User: The target is a BLUF domain-containing protein from an unclassified Brevundimonas, and the binder is a nanobody. How does the starting design sit on it?

Target: MLYRLVIARELVGGIAPDGRAAAERLGEAMMDNRRDEISGVMLIHAGWLVQMIEGARVDVDRALRRMQADGQGDLHLLGDRPVIHRRATEPIRMCALTPHQVELALAGRALNALEPIELERLLCGEVRRQAA

Starting nanobody: QVQLVESGGGSVQAGGSLRLSCAASGSISSFLTVAWFRQAPGKGREGVAVIDRGTYYADAVKGRFTISQDNAKNTLYLQMNSLKPEDTAMYYCAANRIRLAGDLRFKPGLYDYWGQGTQVTVSS

In silico complex, binder last:
């Protein structure tokens, strides 16, 4: 059974981490995800790091525990649901939307205020959908 | 190592009140989500009330139960008013070091820290 988690983290000081230490942490996360057959998408915007991860139950739980232990700010688990198909093919892919496109999709809301399904769509490059 | 210990359970007549306490041996403020769960005989654990920035309640207890936290005393409380026989259960405090959203707040499998429970019995 495949699961998709949506996770958010408020960045310290409201700014994206940069430099060598941040690149090393990203590289370690990519290697961990590749080893555990986890795929995901990440977005850093307006002081938030938001990501979705996909994998088997045990593997996504292990990834969540690693994130808890890494000391990089408080975790928010926004969504946790079973899925049939992966939406991401890479261990970590950066969201393709530009900052302007993200702001249009947010329509004045904070990233952590979106419903989990809205965040999944945004992370995968889908913006503004009308209800049928 | 944080330990959670519930107290304040007991027997009460329907319509009565009880206040449950959950004392933490470490700093309860280090948790981002704290909650009360309950388990009636033969049933699974169900969420009752949660603090995660705001307060959240199961529909069955809204307006009757109040969750609160006193960080200075390292204690989580559940004030239970207008008790009904269906409130009879073992009550557990639980905590986690991550924040939970929506229905996830009421999922016992997402909580890492648990007390031993305190029995509440409400007679008609």
């Amino acid at each position: 059974m495949l699961y998709r988690l949506v996770i958010a983290r408020e960045l310290v000081g409201g700014i994206a981490p940069d430099g060598r230490a941040a690149a090393e942490r990203l590289g370690e996360a990519m290697m961990d995800n590749r080893r555990d057959e986890i795929s995901g998408v990440m977005l850093i915007h307006a002081g938030w790091l938001v990501q979705m991860i996909e994998g088997a139950r045990v593997d996504v739980d292990r990834a969540l525990r690693r994130m808890q232990a890494d000391g990089q700010g408080d975790l928010h688990l926004l969504g946790d649901r079973p899925v049939i198909h992966r939406r991401a093919t890479e261990p970590i892919r950066m969201c393709a939307l530009t900052p302007h496109q993200v702001e249009l999709a947010l329509a004045g809301r904070a990233l952590n205020a979106l419903e989990p399904i809205e965040l999944e769509r945004l992370l995968c490059g889908e913006v503004r959908r009308q209800a049928a | 190592q944080v330990q959670l210990v519930e107290s304040g359970g007991g027997s009460v007549q329907a319509g009565g009140s009880l206040r449950l306490s959950c004392a933490a041996s470490g700093s309860i403020s280090s948790f981002l989500t704290v909650a009360w769960f309950r388990q009636a005989p033969g049933k699974g654990r169900e969420g009752v009330a949660v603090i995660d920035r705001g307060t959240y309640y199961a529909d069955a207890v809204k307006g009757r139960f109040t969750i609160s936290q006193d960080n200075a005393k390292n204690t989580l409380y559940l004030q239970m008013n207008s008790l009904k026989p269906e409130d009879t259960a073992m009550y557990y405090c639980a905590a986690n070091r991550i924040r939970l959203a929506g229905d996830l707040r009421f999922k016992p499998g997402l909580y890492d820290y648990w007390g031993q429970g305190t029995q509440v019995t409400v007679s008609s």

Reply: None of these binders has been made or assayed, so all structures and binding effects are predictions. Numbering runs sequentially along each chain, without an antibody scheme.

The nanobody's CDR3 lies along a target strand, H76 to D80. Its R99 forms backbone hydrogen bonds with target L75 and L77, and its A101 does so with L77. Binder I98, L100, L104 and L110 gather around L77, with I98 also reaching Q68 on a target helix. In CDR1, L32 rests against target D74, and in CDR2, R53 forms a salt bridge with target E10.

User: What does the swap N96V do in CDR3?

Reply: N96V is predicted to boost binding, and this variant becomes the best design so far. Asparagine and valine both only graze target Q68, so the contacts don't explain the gain. Valine favors extended backbones and might steady the base of the loop.

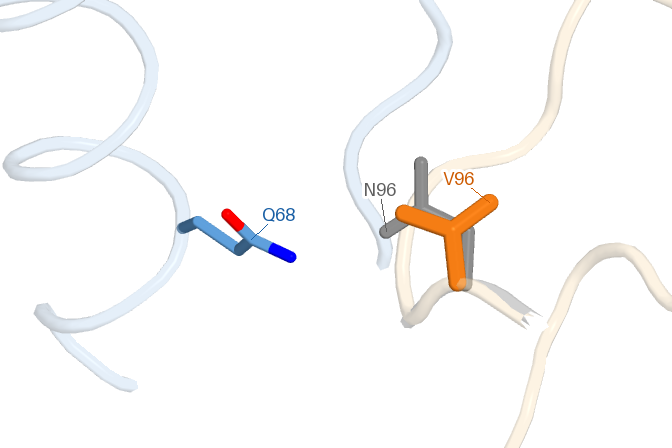
Binder swap N96V near target Q68, with the old side chain gray, the new one orange and target residues blue. Dashes in these pictures mark polar contacts in a single prediction; the discussion ignores those that don't recur across predictions.

User: And L104V, further along the loop?

Reply: L104V is predicted to diminish binding sharply. The leucine lies against target L77, G79 and D80, whereas the valine variant has no reliable modelled placement. Valine is also hydrophobic but a carbon shorter, so reach probably matters here.

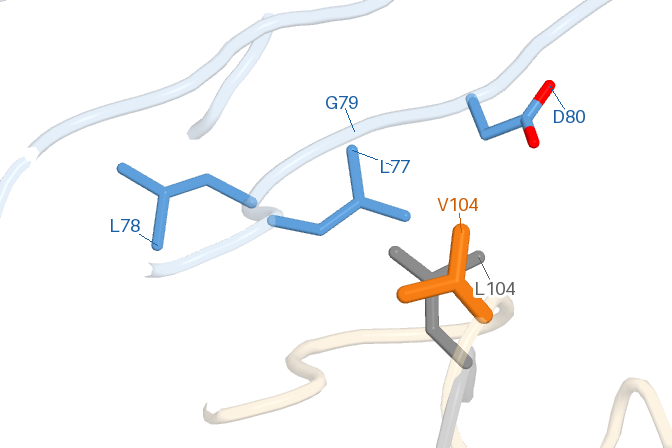
L104V beside target L77, L78, G79 and D80.

User: What about R97T, I98M, A101Y and L104W together?

Reply: This set is predicted to diminish binding greatly. Beforehand, R97 brushes target Q68, I98 meets L64, Q68 and L75, and A101 and L104 line the strand. Afterward, the complex is too uncertain to read. The large aromatic rings may crowd the strand, but no single swap can be blamed.

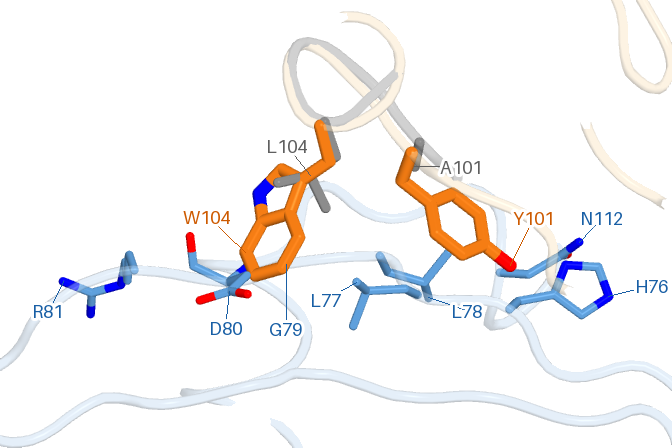
L104W and A101Y overlaid on the earlier design's pose, with target H76 to R81 and N112.

User: How do L32Y, I98V, R99F and L104W fare?

Reply: They are predicted to diminish binding by a wide margin, leaving no dependable pose. L32 normally touches target D74, and in the best design so far R99 forms a salt bridge with it, which phenylalanine cannot do. Valine also shortens the side chain facing the helix, and tryptophan again adds bulk at 104. Any of these could contribute.

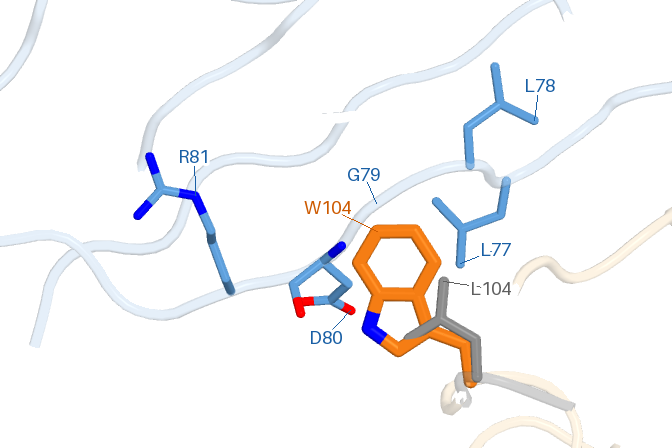
L104W superimposed on the earlier design's pose, with target L77 to R81.

User: What happens with L32I, R97K, L110T and D112T?

Reply: The combination is predicted to diminish binding severely. The original L32 contacts target D74, L110 contacts L77, and R97 and D112 skim Q68. The variant's position is unclear. A small, polar threonine at 110 could cover L77 poorly, though that swap is not isolated.

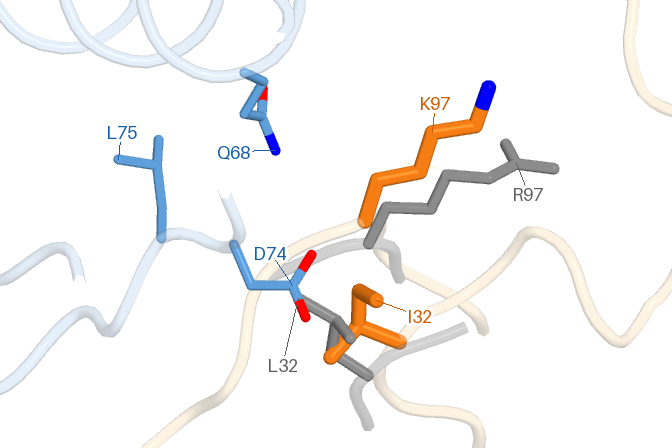
L32I and R97K with target Q68, D74 and L75.

User: And R53K, V96S, L100R and L110E?

Reply: These too are predicted to diminish binding greatly, and no trustworthy arrangement emerges. R53 and V96 touch the target only lightly in the best design so far, but L100 and L110 both press against its L77. Putting charges beside that hydrophobic side chain is a plausible cause, among several changes.

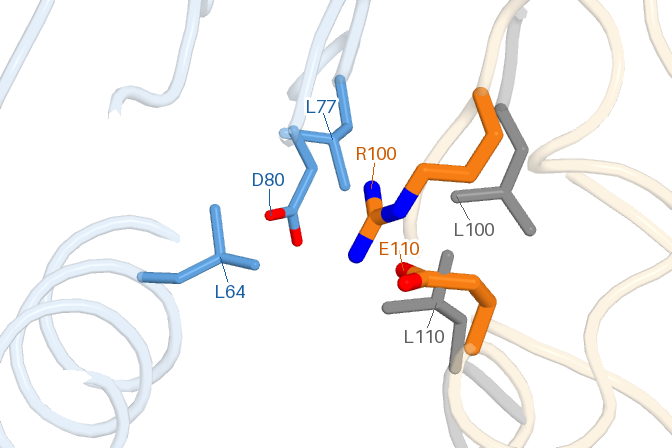
L110E and L100R placed on the earlier design's pose, with target L64, L77 and D80.

User: What does K107R do in CDR3?

Reply: K107R is predicted to boost binding, giving a new best design so far. Lysine hardly reaches target D80, while arginine forms a salt bridge with it and a hydrogen bond to its backbone. The longer side chain and broad guanidinium group likely allow both, apparently outweighing the nearby positive charge of target R57.

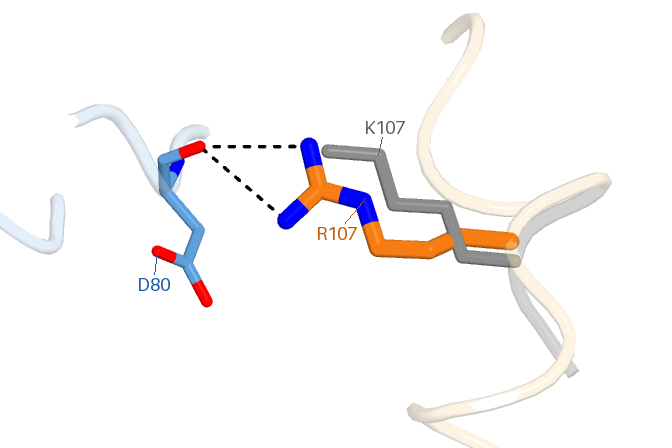
K107R next to target D80.

User: What comes of D52A, R53G, I98L and P108A?

Reply: Together they are predicted to boost binding, and all four join N96V and K107R in the best design so far. Just before these swaps, I98 touches target L64 and Q68; leucine keeps those and adds L75. Binder L104 also gains contact with D80, although binder D112 loses a salt bridge with target R65.

R53G gives up faint contacts with target E10 and H76, and positions 52 and 108 have no lasting contact before or after. Leucine may fit better between helix and loop, but the credit belongs to the set.

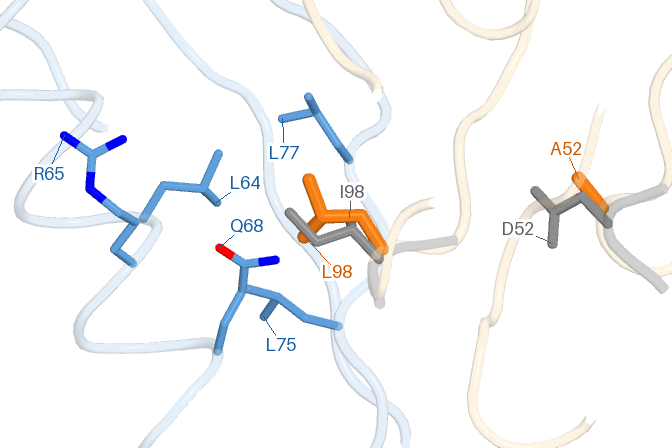
I98L and D52A with target L64, R65, Q68, L75 and L77.

User: How about R97A, L100W, A101T and R107K?

Reply: That variant is predicted to diminish binding heavily and cannot be placed with confidence. It alters R97, whose backbone hydrogen-bonds to target Q68, and enlarges L100 and A101, which sit against the strand. It also undoes the arginine that engages D80. Crowding and a weaker grip on D80 are both possible reasons.

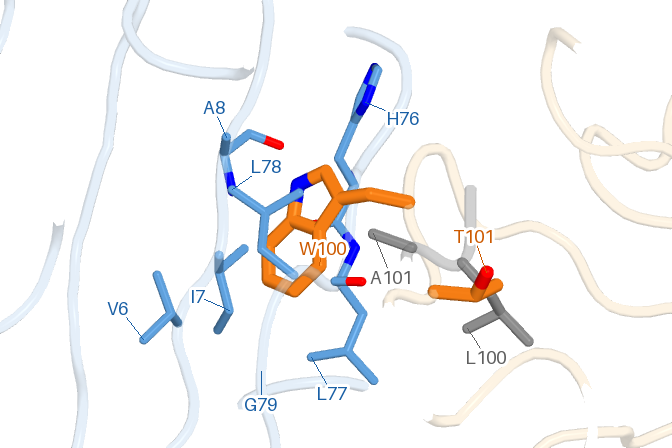
L100W and A101T overlaid on the earlier design's pose, with target V6 to A8 and H76 to G79.

User: What does L100M do by itself?

Reply: L100M is predicted to diminish binding substantially. Leucine sits firmly against target L77, while methionine only brushes it. Both are hydrophobic and similar in size, which suggests that leucine's branched shape matters.

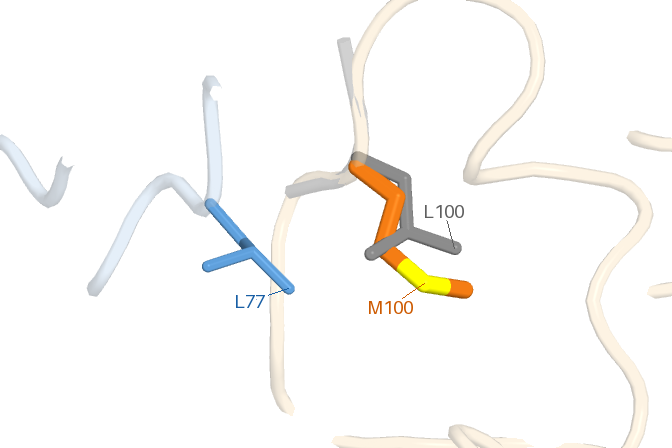
L100M beside target L77.

User: And L100V?

Reply: Valine is also predicted to diminish binding, plainly but less than methionine. It too makes only glancing contact with target L77, and binder L104 loses touch with L78. Valine is branched but shorter, so this position seems to need leucine's length as well as its shape.

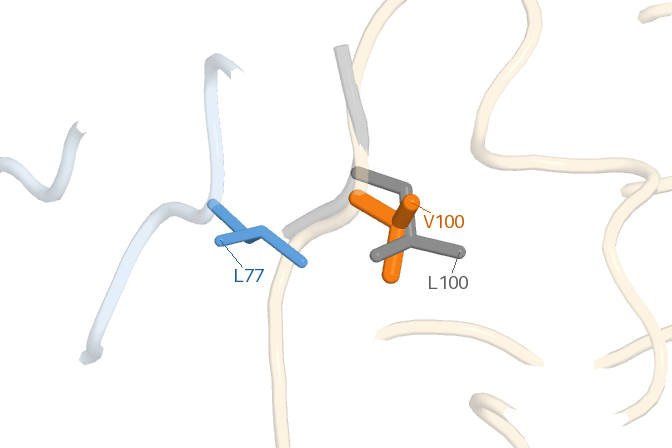
L100V beside target L77.

User: What about the neighboring swap, R99Y?

Reply: R99Y is predicted to leave binding about the same, so arginine stays. Tyrosine keeps the backbone hydrogen bonds to target L75 and L77 and the contact with H76, and adds contact with D74. Elsewhere, binder L104 slips from D80 and R107 loses its salt bridge there. The gains and losses may cancel.

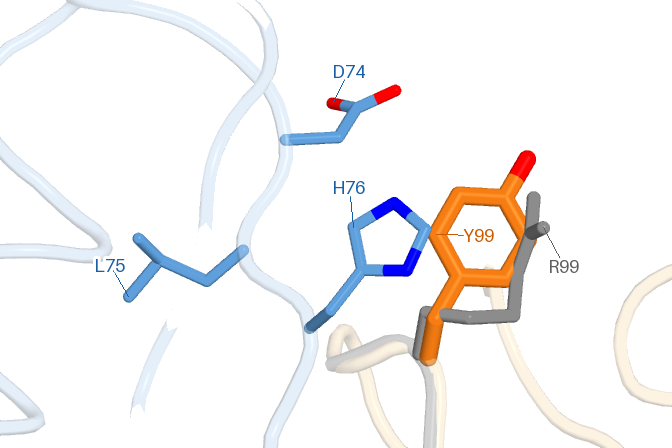
R99Y with target D74, L75 and H76.

User: How do L98G, R99M, A101V and L110K turn out?

Reply: Collectively they are predicted to diminish binding drastically, with no credible pose remaining. Glycine removes the side chain that meets target L64, Q68 and L75, and lysine brings a charge to a position facing L77. The swaps at 99 and 101 alter the residues that pair with the strand, so the causes cannot be separated.

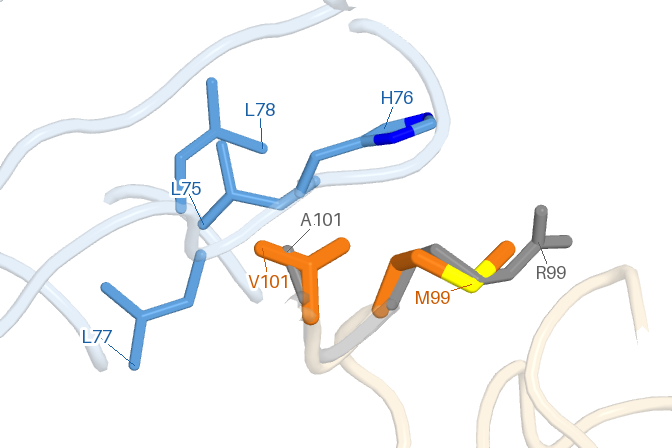
R99M and A101V superimposed on the earlier design's pose, with target L75 to L78.

User: What does R99H do?

Reply: R99H is predicted to make little difference to binding and is not carried forward. Histidine preserves the backbone bonds and the contact with target H76, and also leans on L75, while binder L104 loses contact with D80. As with tyrosine, the backbone seems to matter more here than the side chain's charge.

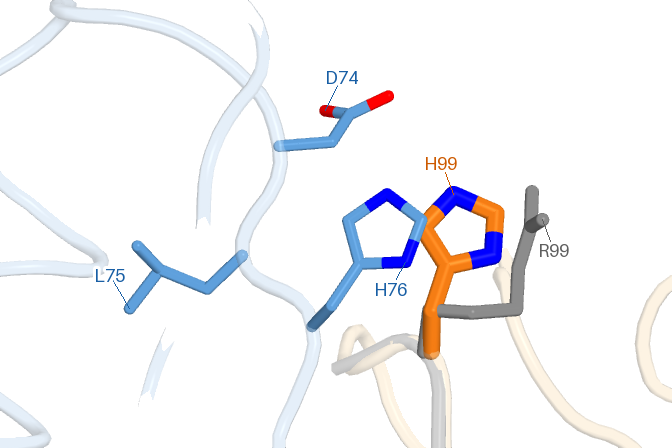
R99H with target D74, L75 and H76.

User: And V34L, L98I, A101S and R107L?

Reply: This group is predicted to diminish binding markedly. Isoleucine at 98 trades target L64 for L77, and leucine at 107 loses the salt bridge and hydrogen bond to D80. Binder R97 also loses its bond to Q68, and L110 its contact with L77.

Serine at 101 keeps alanine's contacts, and position 34 has no persistent target contact either way. The loss at D80 fits the earlier K107R result, though it may be only part of the cause.

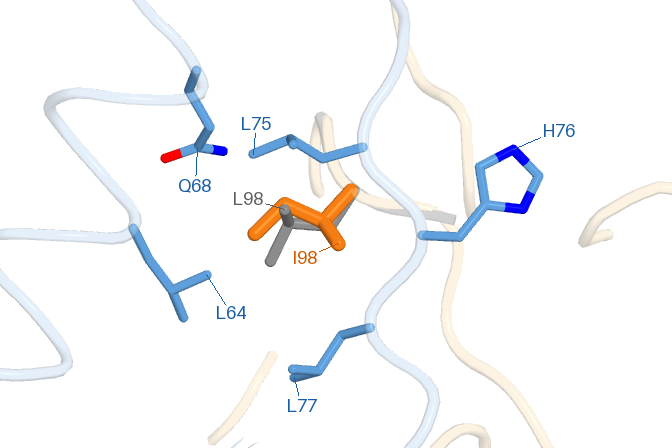
L98I with target L64, Q68, L75, H76 and L77.

User: What about L32N, L104Q, R107K and L110Y?

Reply: They are predicted to diminish binding steeply, and the modelled placement becomes unreliable. Polar amides replace L32, beside target D74, and L104, which spans L77 to D80. Tyrosine adds bulk next to L77, and lysine replaces the arginine at D80. Disturbed coverage of the strand is a reasonable guess, without singling out one swap.

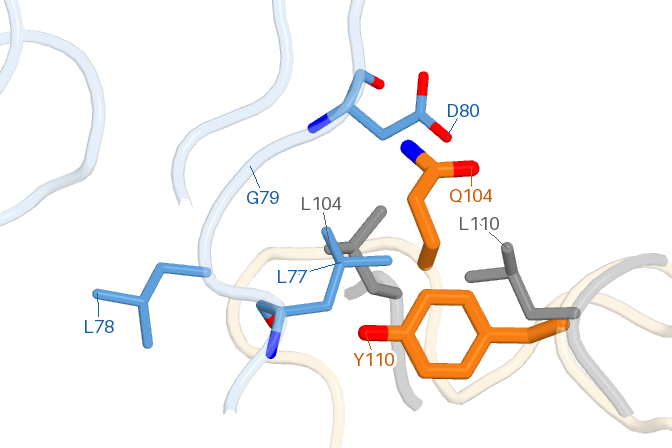
L104Q and L110Y placed on the earlier design's pose, with target L77 to D80.

User: Which design is best overall, and what does this target want?

Reply: The best design carries D52A, R53G, N96V, I98L, K107R and P108A. Together they are predicted to boost binding greatly over the start, with a confidently modelled interface.

Final nanobody: QVQLVESGGGSVQAGGSLRLSCAASGSISSFLTVAWFRQAPGKGREGVAVIAGGTYYADAVKGRFTISQDNAKNTLYLQMNSLKPEDTAMYYCAAVRLRLAGDLRFRAGLYDYWGQGTQVTVSS

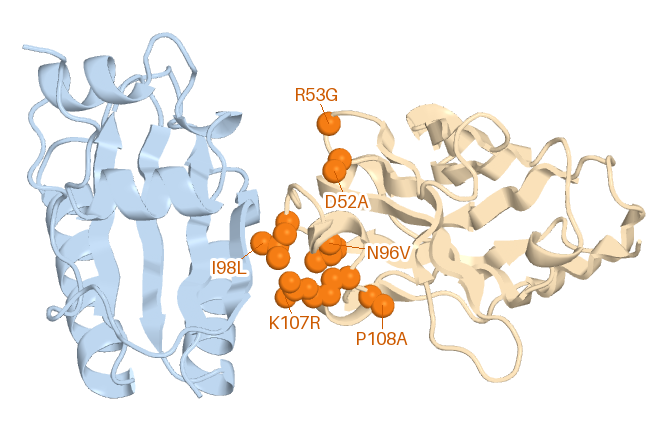
The whole final complex, with the target pale blue, the binder pale orange and side chains that differ from the start as orange spheres.

The predictions favor a CDR3 that pairs with target L75 and L77 through the backbones of binder 99 and 101 and surrounds L77 with leucines. The evidence is clearest for L100, where methionine and valine both do worse, and L104, where valine does far worse. Arginine is preferred to lysine at 107, facing target D80, and valine to asparagine at 96, the latter for reasons the contacts don't reveal. Position 99 accepts arginine, tyrosine or histidine.

Binder L98 against target L64, Q68 and L75, a small A101 by L78, L110 on L77, R97 at Q68 and L32 at D74 complete the interface, though these positions are only varied in combinations. The predictions argue against shortening or reshaping the leucines at 100 and 104 and, more tentatively, against placing charges or bulky rings at 100, 101, 104 and 110.